Biochemist: The target is a DUF6673 domain-containing protein from Lachnospiraceae.

Target sequence: MKQIKVKILGVELESPLLNPEIAKHYEEGLLTVVKKSHQAQTCKSNSESIKMMCSSVIEFIDDVFGAGSAKRVLGDDTDLLTCLDAFEELSEIYEKQVNLLIEEKYEQVKKKAEIKDGN

Starting minibinder: EEIELDEEDREILEEIGDRMQRLVDRLEELLEEWKEERAETDDGGDNTALNELNDRFVERLIKILAATVEKIDAVLNQ

Computed backbone of the complex, before any changes:
Amino acid sequence: MKQIKVKILGVELESPLLNPEIAKHYEEGLLTVVKKSHQAQTCKSNSESIKMMCSSVIEFIDDVFGAGSAKRVLGDDTDLLTCLDAFEELSEIYEKQVNLLIEEKYEQVKKKAEIKDGN
Amino acid sequence: EEIELDEEDREILEEIGDRMQRLVDRLEELLEEWKEERAETDDGGDNTALNELNDRFVERLIKILAATVEKIDAVLNQ
């Protein structure tokens, strides 16, 4: 299964992102983070709200990239802003992968056309 | 120039596109539901700034995902 390398907050992670099962984990996990973010607004304290939001991002990273990945990206003690920065980068990973795939295919077509036009 | 996609790449892009579109639809539904909930609560905006920040975050996410779907659709239907 093809492993795709991405960087989240400067940390390199790998995942078979184009595999349908990973895409499913991403879809479900992203919805969970968004729902937890909304639920956090009704917490009794800001500390509880922050813990809920950070935990949802931690679980999302580990579900997509494997156990221990969130610890590598966020560290042992994280904060809300770092988690939100990571989540924003995570929201962009499929857009970037689709762009790279398209660009790769264009380069293949361009090289074949240049070889044929060598005359 | 037209991209040459084999059947495996086409199937992968279709699957990702379908999932991202479902995600967009679900996020739009959630955003609508949450806006209606806040209008019914009428609490005078105790968390209005947080609600607006959350709404902008979800709207940005929708735009990123929708842009991905548009790119996939363009390639599949070129």
């Amino acid at each position: 299964m093809k492993q795709i390398k991405v960087k989240i907050l400067g940390v390199e992670l790998e995942s078979p992102l184009l595999n349908p099962e990973i895409a499913k984990h991403y879809e479900e996990g992203l919805l969970t983070v968004v729902k937890k973010s909304h639920q956090a607004q009704t917490c009794k304290s800001n500390s509880e709200s922050i813990k809920m939001m950070c935990s949802s991002v931690i679980e999302f990273i580990d579900d997509v990239f494997g156990a221990g990945s969130a610890k590598r990206v966020l560290g042992d003690d994280t904060d809300l802003l770092t988690c939100l920065d990571a989540f924003e980068e995570l929201s962009e990973i499929y857009e970037k992968q689709v762009n790279l795939l398209i660009e790769e295919k264009y380069e293949q077509v361009k090289k074949k056309a240049e070889i044929k036009d060598g005359n | 120039e037209e991209i040459e996609l084999d059947e495996e790449d086409r199937e992968i892009l279709e699957e990702i596109g379908d999932r991202m579109q479902r995600l967009v639809d679900r996020l739009e539904e959630l955003l609508e539901e949450w806006k209606e909930e806040r209008a019914e609560t009428d609490d005078g905006g105790d968390n209005t700034a947080l609600n607006e920040l959350n709404d902008r975050f979800v709207e940005r996410l929708i735009k990123i995902l929708a842009a991905t779907v548009e790119k996939i659709d363009a390639v599949l239907n070129q």

Structural biologist: Every structure and binding effect we discuss is predicted by computation, not measured.

Biochemist: The first candidate changes I to Q at position 12, V to I at 58 and K to V at 71. What happens?

Structural biologist: Originally, I12 meets target L18, V58 grazes target V34, and K71 bonds with target E95 and N99. The candidate ranks worse. Q12 and I58 pack against those same partners, but V71 loses both bonds, and binder R22 loses its salt bridge to target E27. Those polar losses may be the cost.

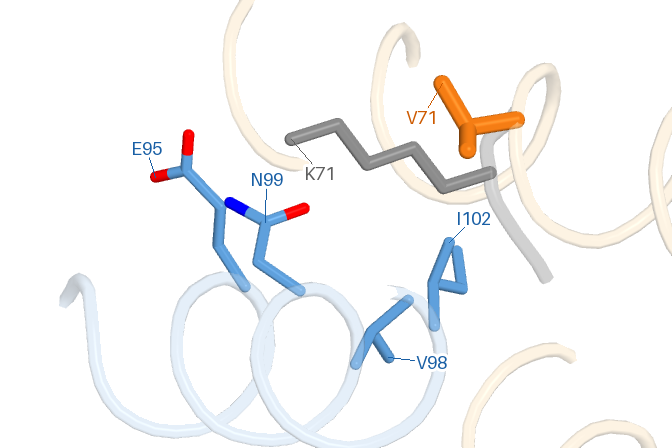
K to V at position 71, old side chain gray and new orange, with target E95, N99 and I102 in blue. Dashes in these pictures mark polar contacts in a single prediction; the description keeps to bonds found in a majority of the models.

Biochemist: What about V to M at position 58, with I to K at 64, which rests against target E92?

Structural biologist: It ranks about the same, so the parent stays. M58 packs against target V34 and K64 forms salt bridges with target E88 and E92, without evident benefit.

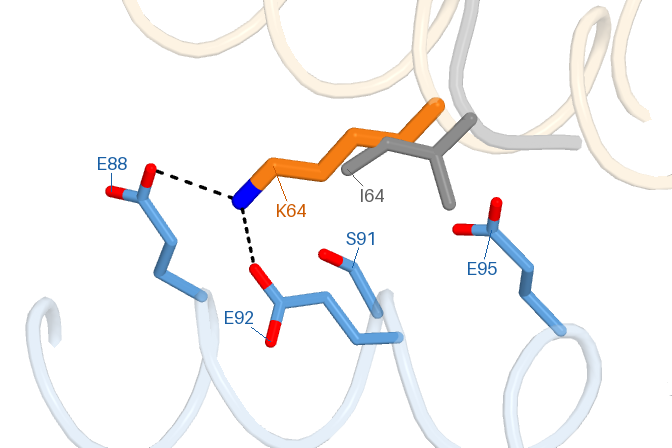
I to K at position 64, with target E88 and E92.

Biochemist: And E to N at position 15, R to S at 26 and V to F at 58?

Structural biologist: E15 and V58 skim target P20 and V34, while R26 lies on target L31, near K35. The ranking holds level. S26 keeps the leucine contact without the charge repulsion, and F58 meets target V34, but binder N54 loses a hydrogen bond, perhaps offsetting this.

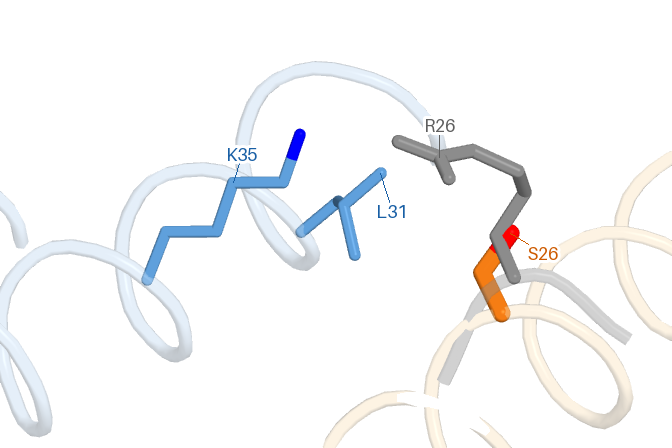
R to S at position 26, with target L31 and K35.

Biochemist: Suppose we change R to A at position 22, F to D at 57 and L to E at 61?

Structural biologist: These contact target E27, F87 and L30, respectively. Again, little changes in rank. The first two contacts fade, while E61 adds a hydrogen bond to target S91, possibly compensating.

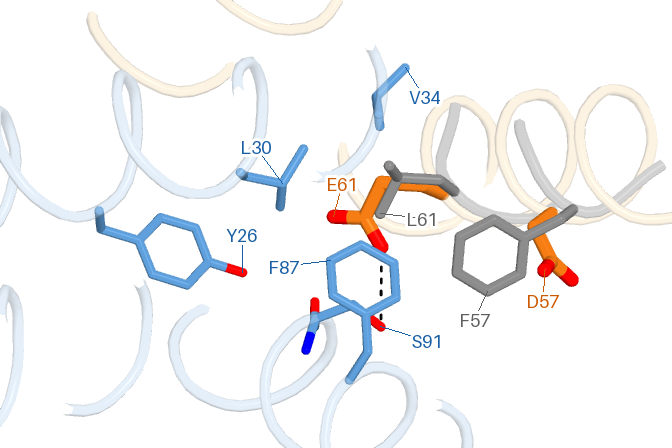
L to E at position 61 and F to D at 57, with target L30, F87 and S91.

Biochemist: How about N to E at position 54 and R to K at 60?

Structural biologist: N54 hydrogen-bonds to target S37, and R60 pairs with target E88 and E92. This ranks better and becomes the parent. E54 hydrogen-bonds to target H38 and Q41, while K60 keeps only target E88. The new bonds plausibly help, though neither edit is tested alone.

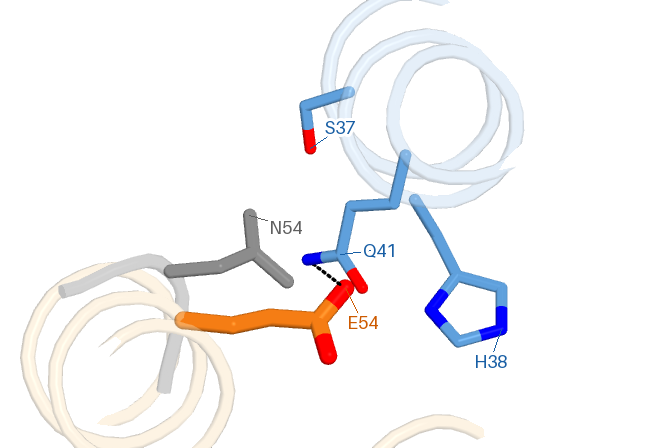
N to E at position 54, with target S37, H38 and Q41.

Biochemist: Binder L30 leans on target K35. What does L to H at position 30 do?

Structural biologist: The candidate ranks worse. Histidine keeps that contact, but probably suits the lysine's hydrocarbon stem less well.

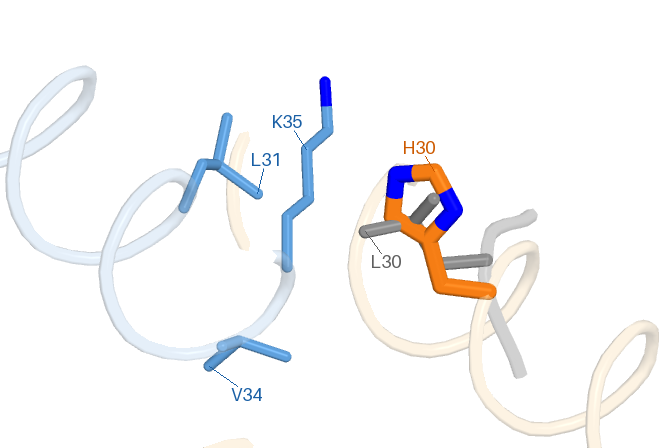
L to H at position 30, with target L31, V34 and K35.

Biochemist: Next, I to M at position 3, E to Y at 54 and T to R at 68?

Structural biologist: I3 touches target I102, K105 and Y106; E54, target H38 and Q41; T68, target E95 and V98. This ranks far worse. M3 moves to target V109 and A113, Y54 turns toward target S49 and M53, and R68 retains only target E95. Binder K71 also loses its bonds, so disruption at both ends may be responsible.

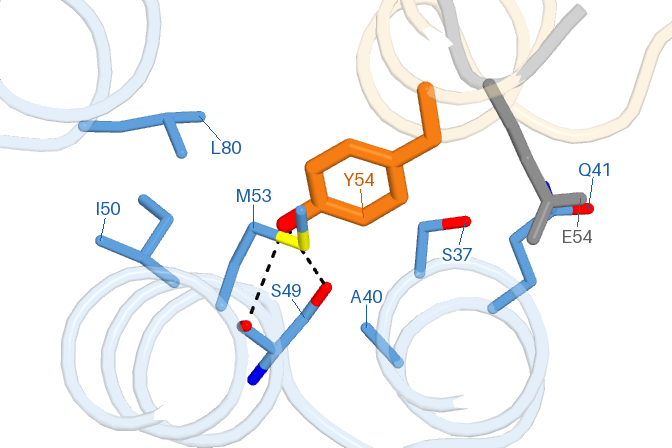
E to Y at position 54, old binder overlaid on the new pose, with target S37, S49 and M53.

Biochemist: And R to H at position 19, R to M at 22 and L to E at 27?

Structural biologist: Both arginines pair with target E27, and binder L27 nestles against target L30, L31 and V34. It ranks far worse. The binder shifts and both salt bridges go, though H19 hydrogen-bonds to target E27. Putting a charge against the hydrophobic patch probably hurts too.

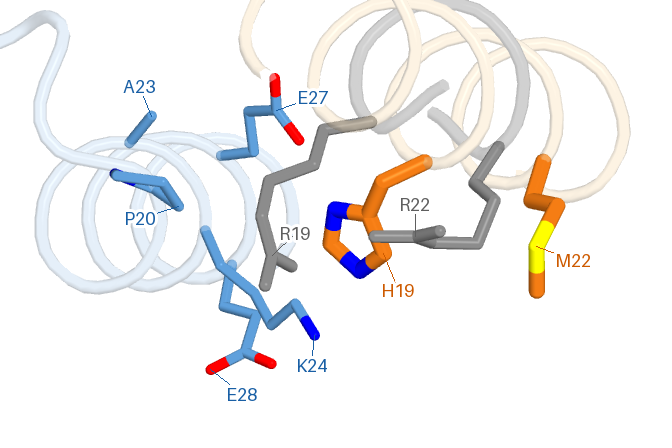
R to H at position 19 and R to M at 22, with target K24 and E27.

Biochemist: What of E to F at position 2, L to P at 30 and F to W at 57?

Structural biologist: E2 grazes target V109, and the others touch target K35 and F87. The result ranks far worse. W57 packs broadly, including against target V33, M53 and L84, but F2 and P30 make no lasting contact. Proline may distort the binder's first helix.

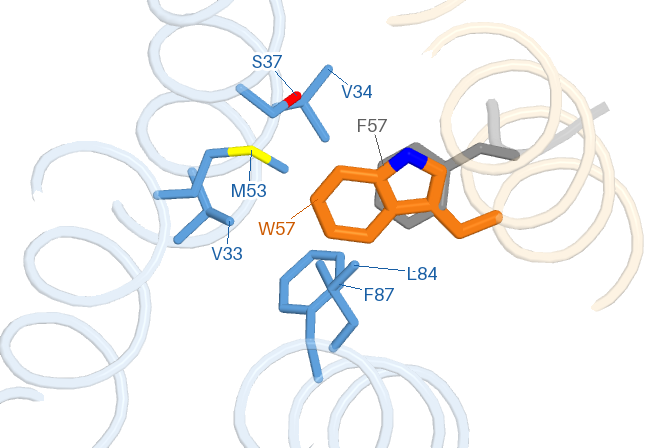
F to W at position 57, with target V33, M53, L84 and F87.

Biochemist: Binder T68 sits against target E95 and V98. What about T to I at position 68?

Structural biologist: It roughly ties with the parent. I68 contacts target Y94 and E95, apparently an even trade.

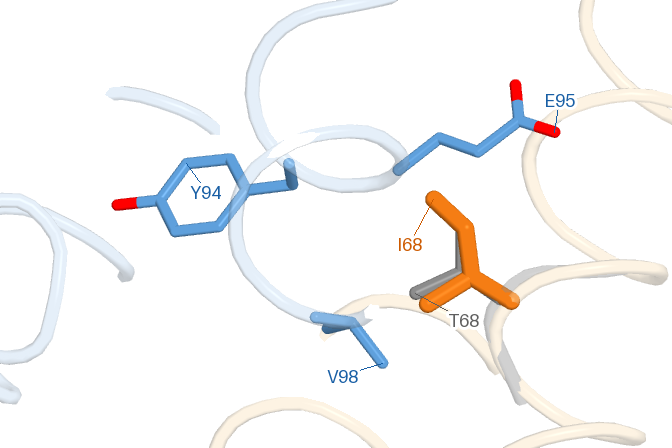
T to I at position 68, with target Y94, E95 and V98.

Biochemist: Then L to F at position 50, A to R at 67 and K to P at 71?

Structural biologist: L50 and A67 brush target Q41 and E95, while K71 bonds with target E95 and N99. This ranks better, and all three edits carry forward. F50 has no stable partner and P71 loses the lysine's bonds, but R67 takes over the salt bridge to target E95. That may outweigh proline's usual cost in a helix, though no edit is isolated.

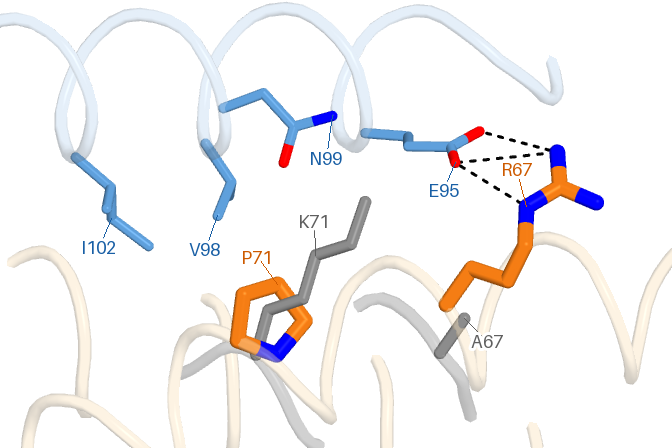
K to P at position 71 and A to R at 67, with target E95, N99 and I102.

Biochemist: How about E to D at position 1, E to R at 15 and I to M at 64?

Structural biologist: E1 skims target Y106, E15 meets target P20, and I64 touches target S91 and E92. It ranks worse. R15 keeps its partner, but M64 loses target S91 and binder L23 loses target Y26, suggesting looser packing.

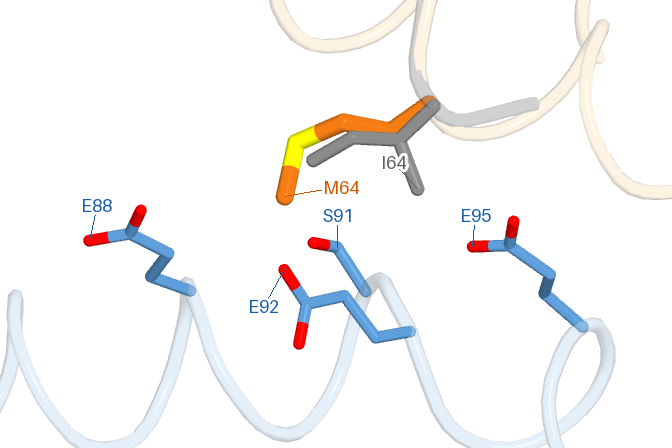
I to M at position 64, with target S91 and E92.

Biochemist: Binder W34 lies against target V34 and hydrogen-bonds to target H38. And W to A at position 34?

Structural biologist: That ranks worse. Alanine scarcely reaches the histidine, so the ring's packing and hydrogen bond probably matter.

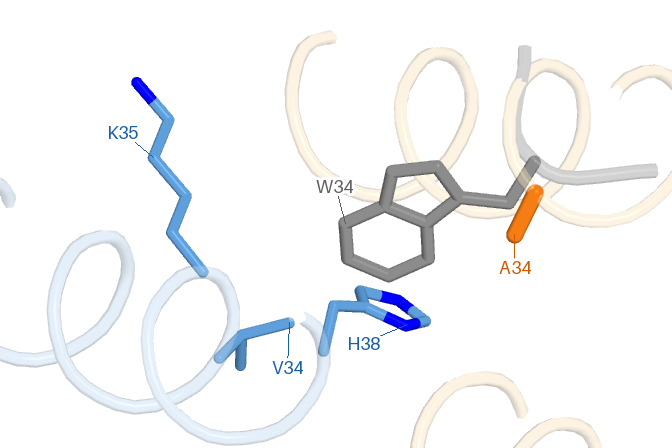
W to A at position 34, with target V34 and H38.

Biochemist: What about L to Q at position 27 and T to V at 68?

Structural biologist: L27 contacts target V34, and T68 contacts target Y94, E95 and V98. The pair ranks far worse, and the binder cannot be placed reliably enough to read contacts. Since position 68 tolerates isoleucine, I suspect the loss of L27.

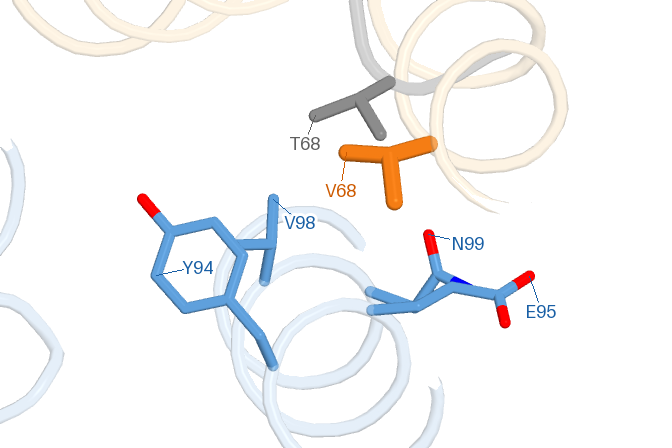
T to V at position 68, with target Y94, E95 and V98.

Biochemist: Binder F57 packs against target V34 and F87. What follows from F to R at position 57?

Structural biologist: It ranks better, giving a new parent. R57 only grazes target L84, so the contacts don't explain the gain.

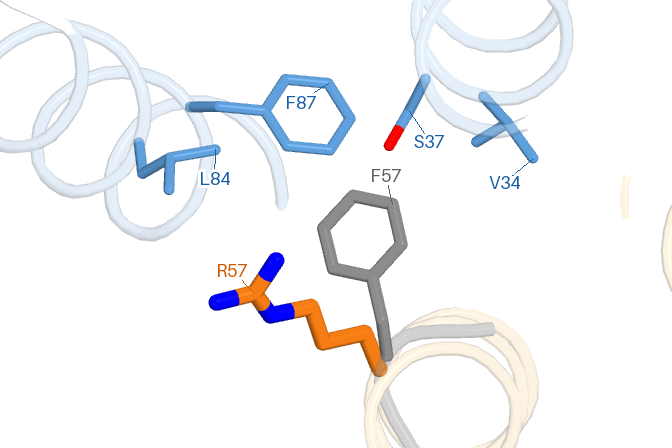
F to R at position 57, with target V34, L84 and F87.

Biochemist: And E to R at position 2, which hardly reaches target V109?

Structural biologist: The rank is essentially unchanged, so the parent stays. R2 is just as peripheral, which probably explains it.

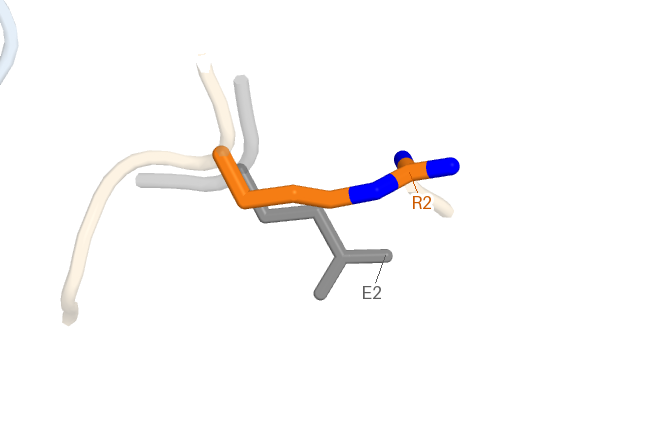
E to R at position 2, with no target residue close enough to draw.

Biochemist: Which design is best overall?

Structural biologist: The one carrying F50, E54, R57, K60, R67 and P71. It ranks far better than the start, with a confidently predicted interface.

Its sequence: EEIELDEEDREILEEIGDRMQRLVDRLEELLEEWKEERAETDDGGDNTAFNELEDRRVEKLIKILARTVEPIDAVLNQ

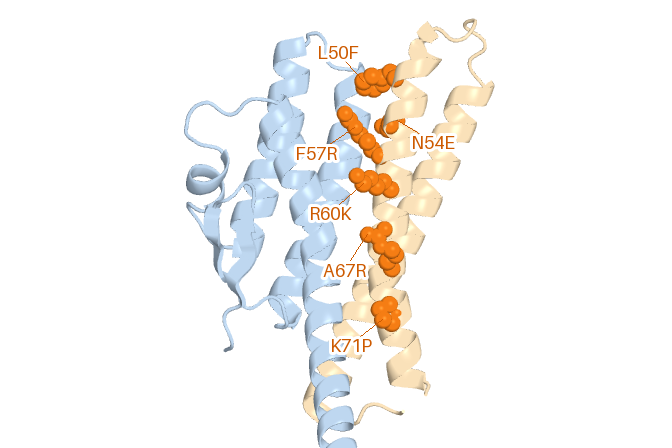
The final complex, target pale blue and binder pale orange, with changed side chains as orange spheres.

Biochemist: So what does this target want?

Structural biologist: The predictions favor a first helix with leucines at 27 and 30 and tryptophan at 34, facing target V34, K35 and H38, plus arginines at 19 and 22 beside target E27. Binder I16, M20 and L23 add hydrophobic packing but are never varied.

On the second helix, they favor glutamate at 54 for target H38 and Q41, positive side chains at 60 and 67 for target E88 and E95, and arginine over phenylalanine at 57. Of these preferences, only those at 30, 34 and 57 rest on single edits. The predictions argue against polar residues at 27, histidine or proline at 30, and trimming binder W34 to alanine.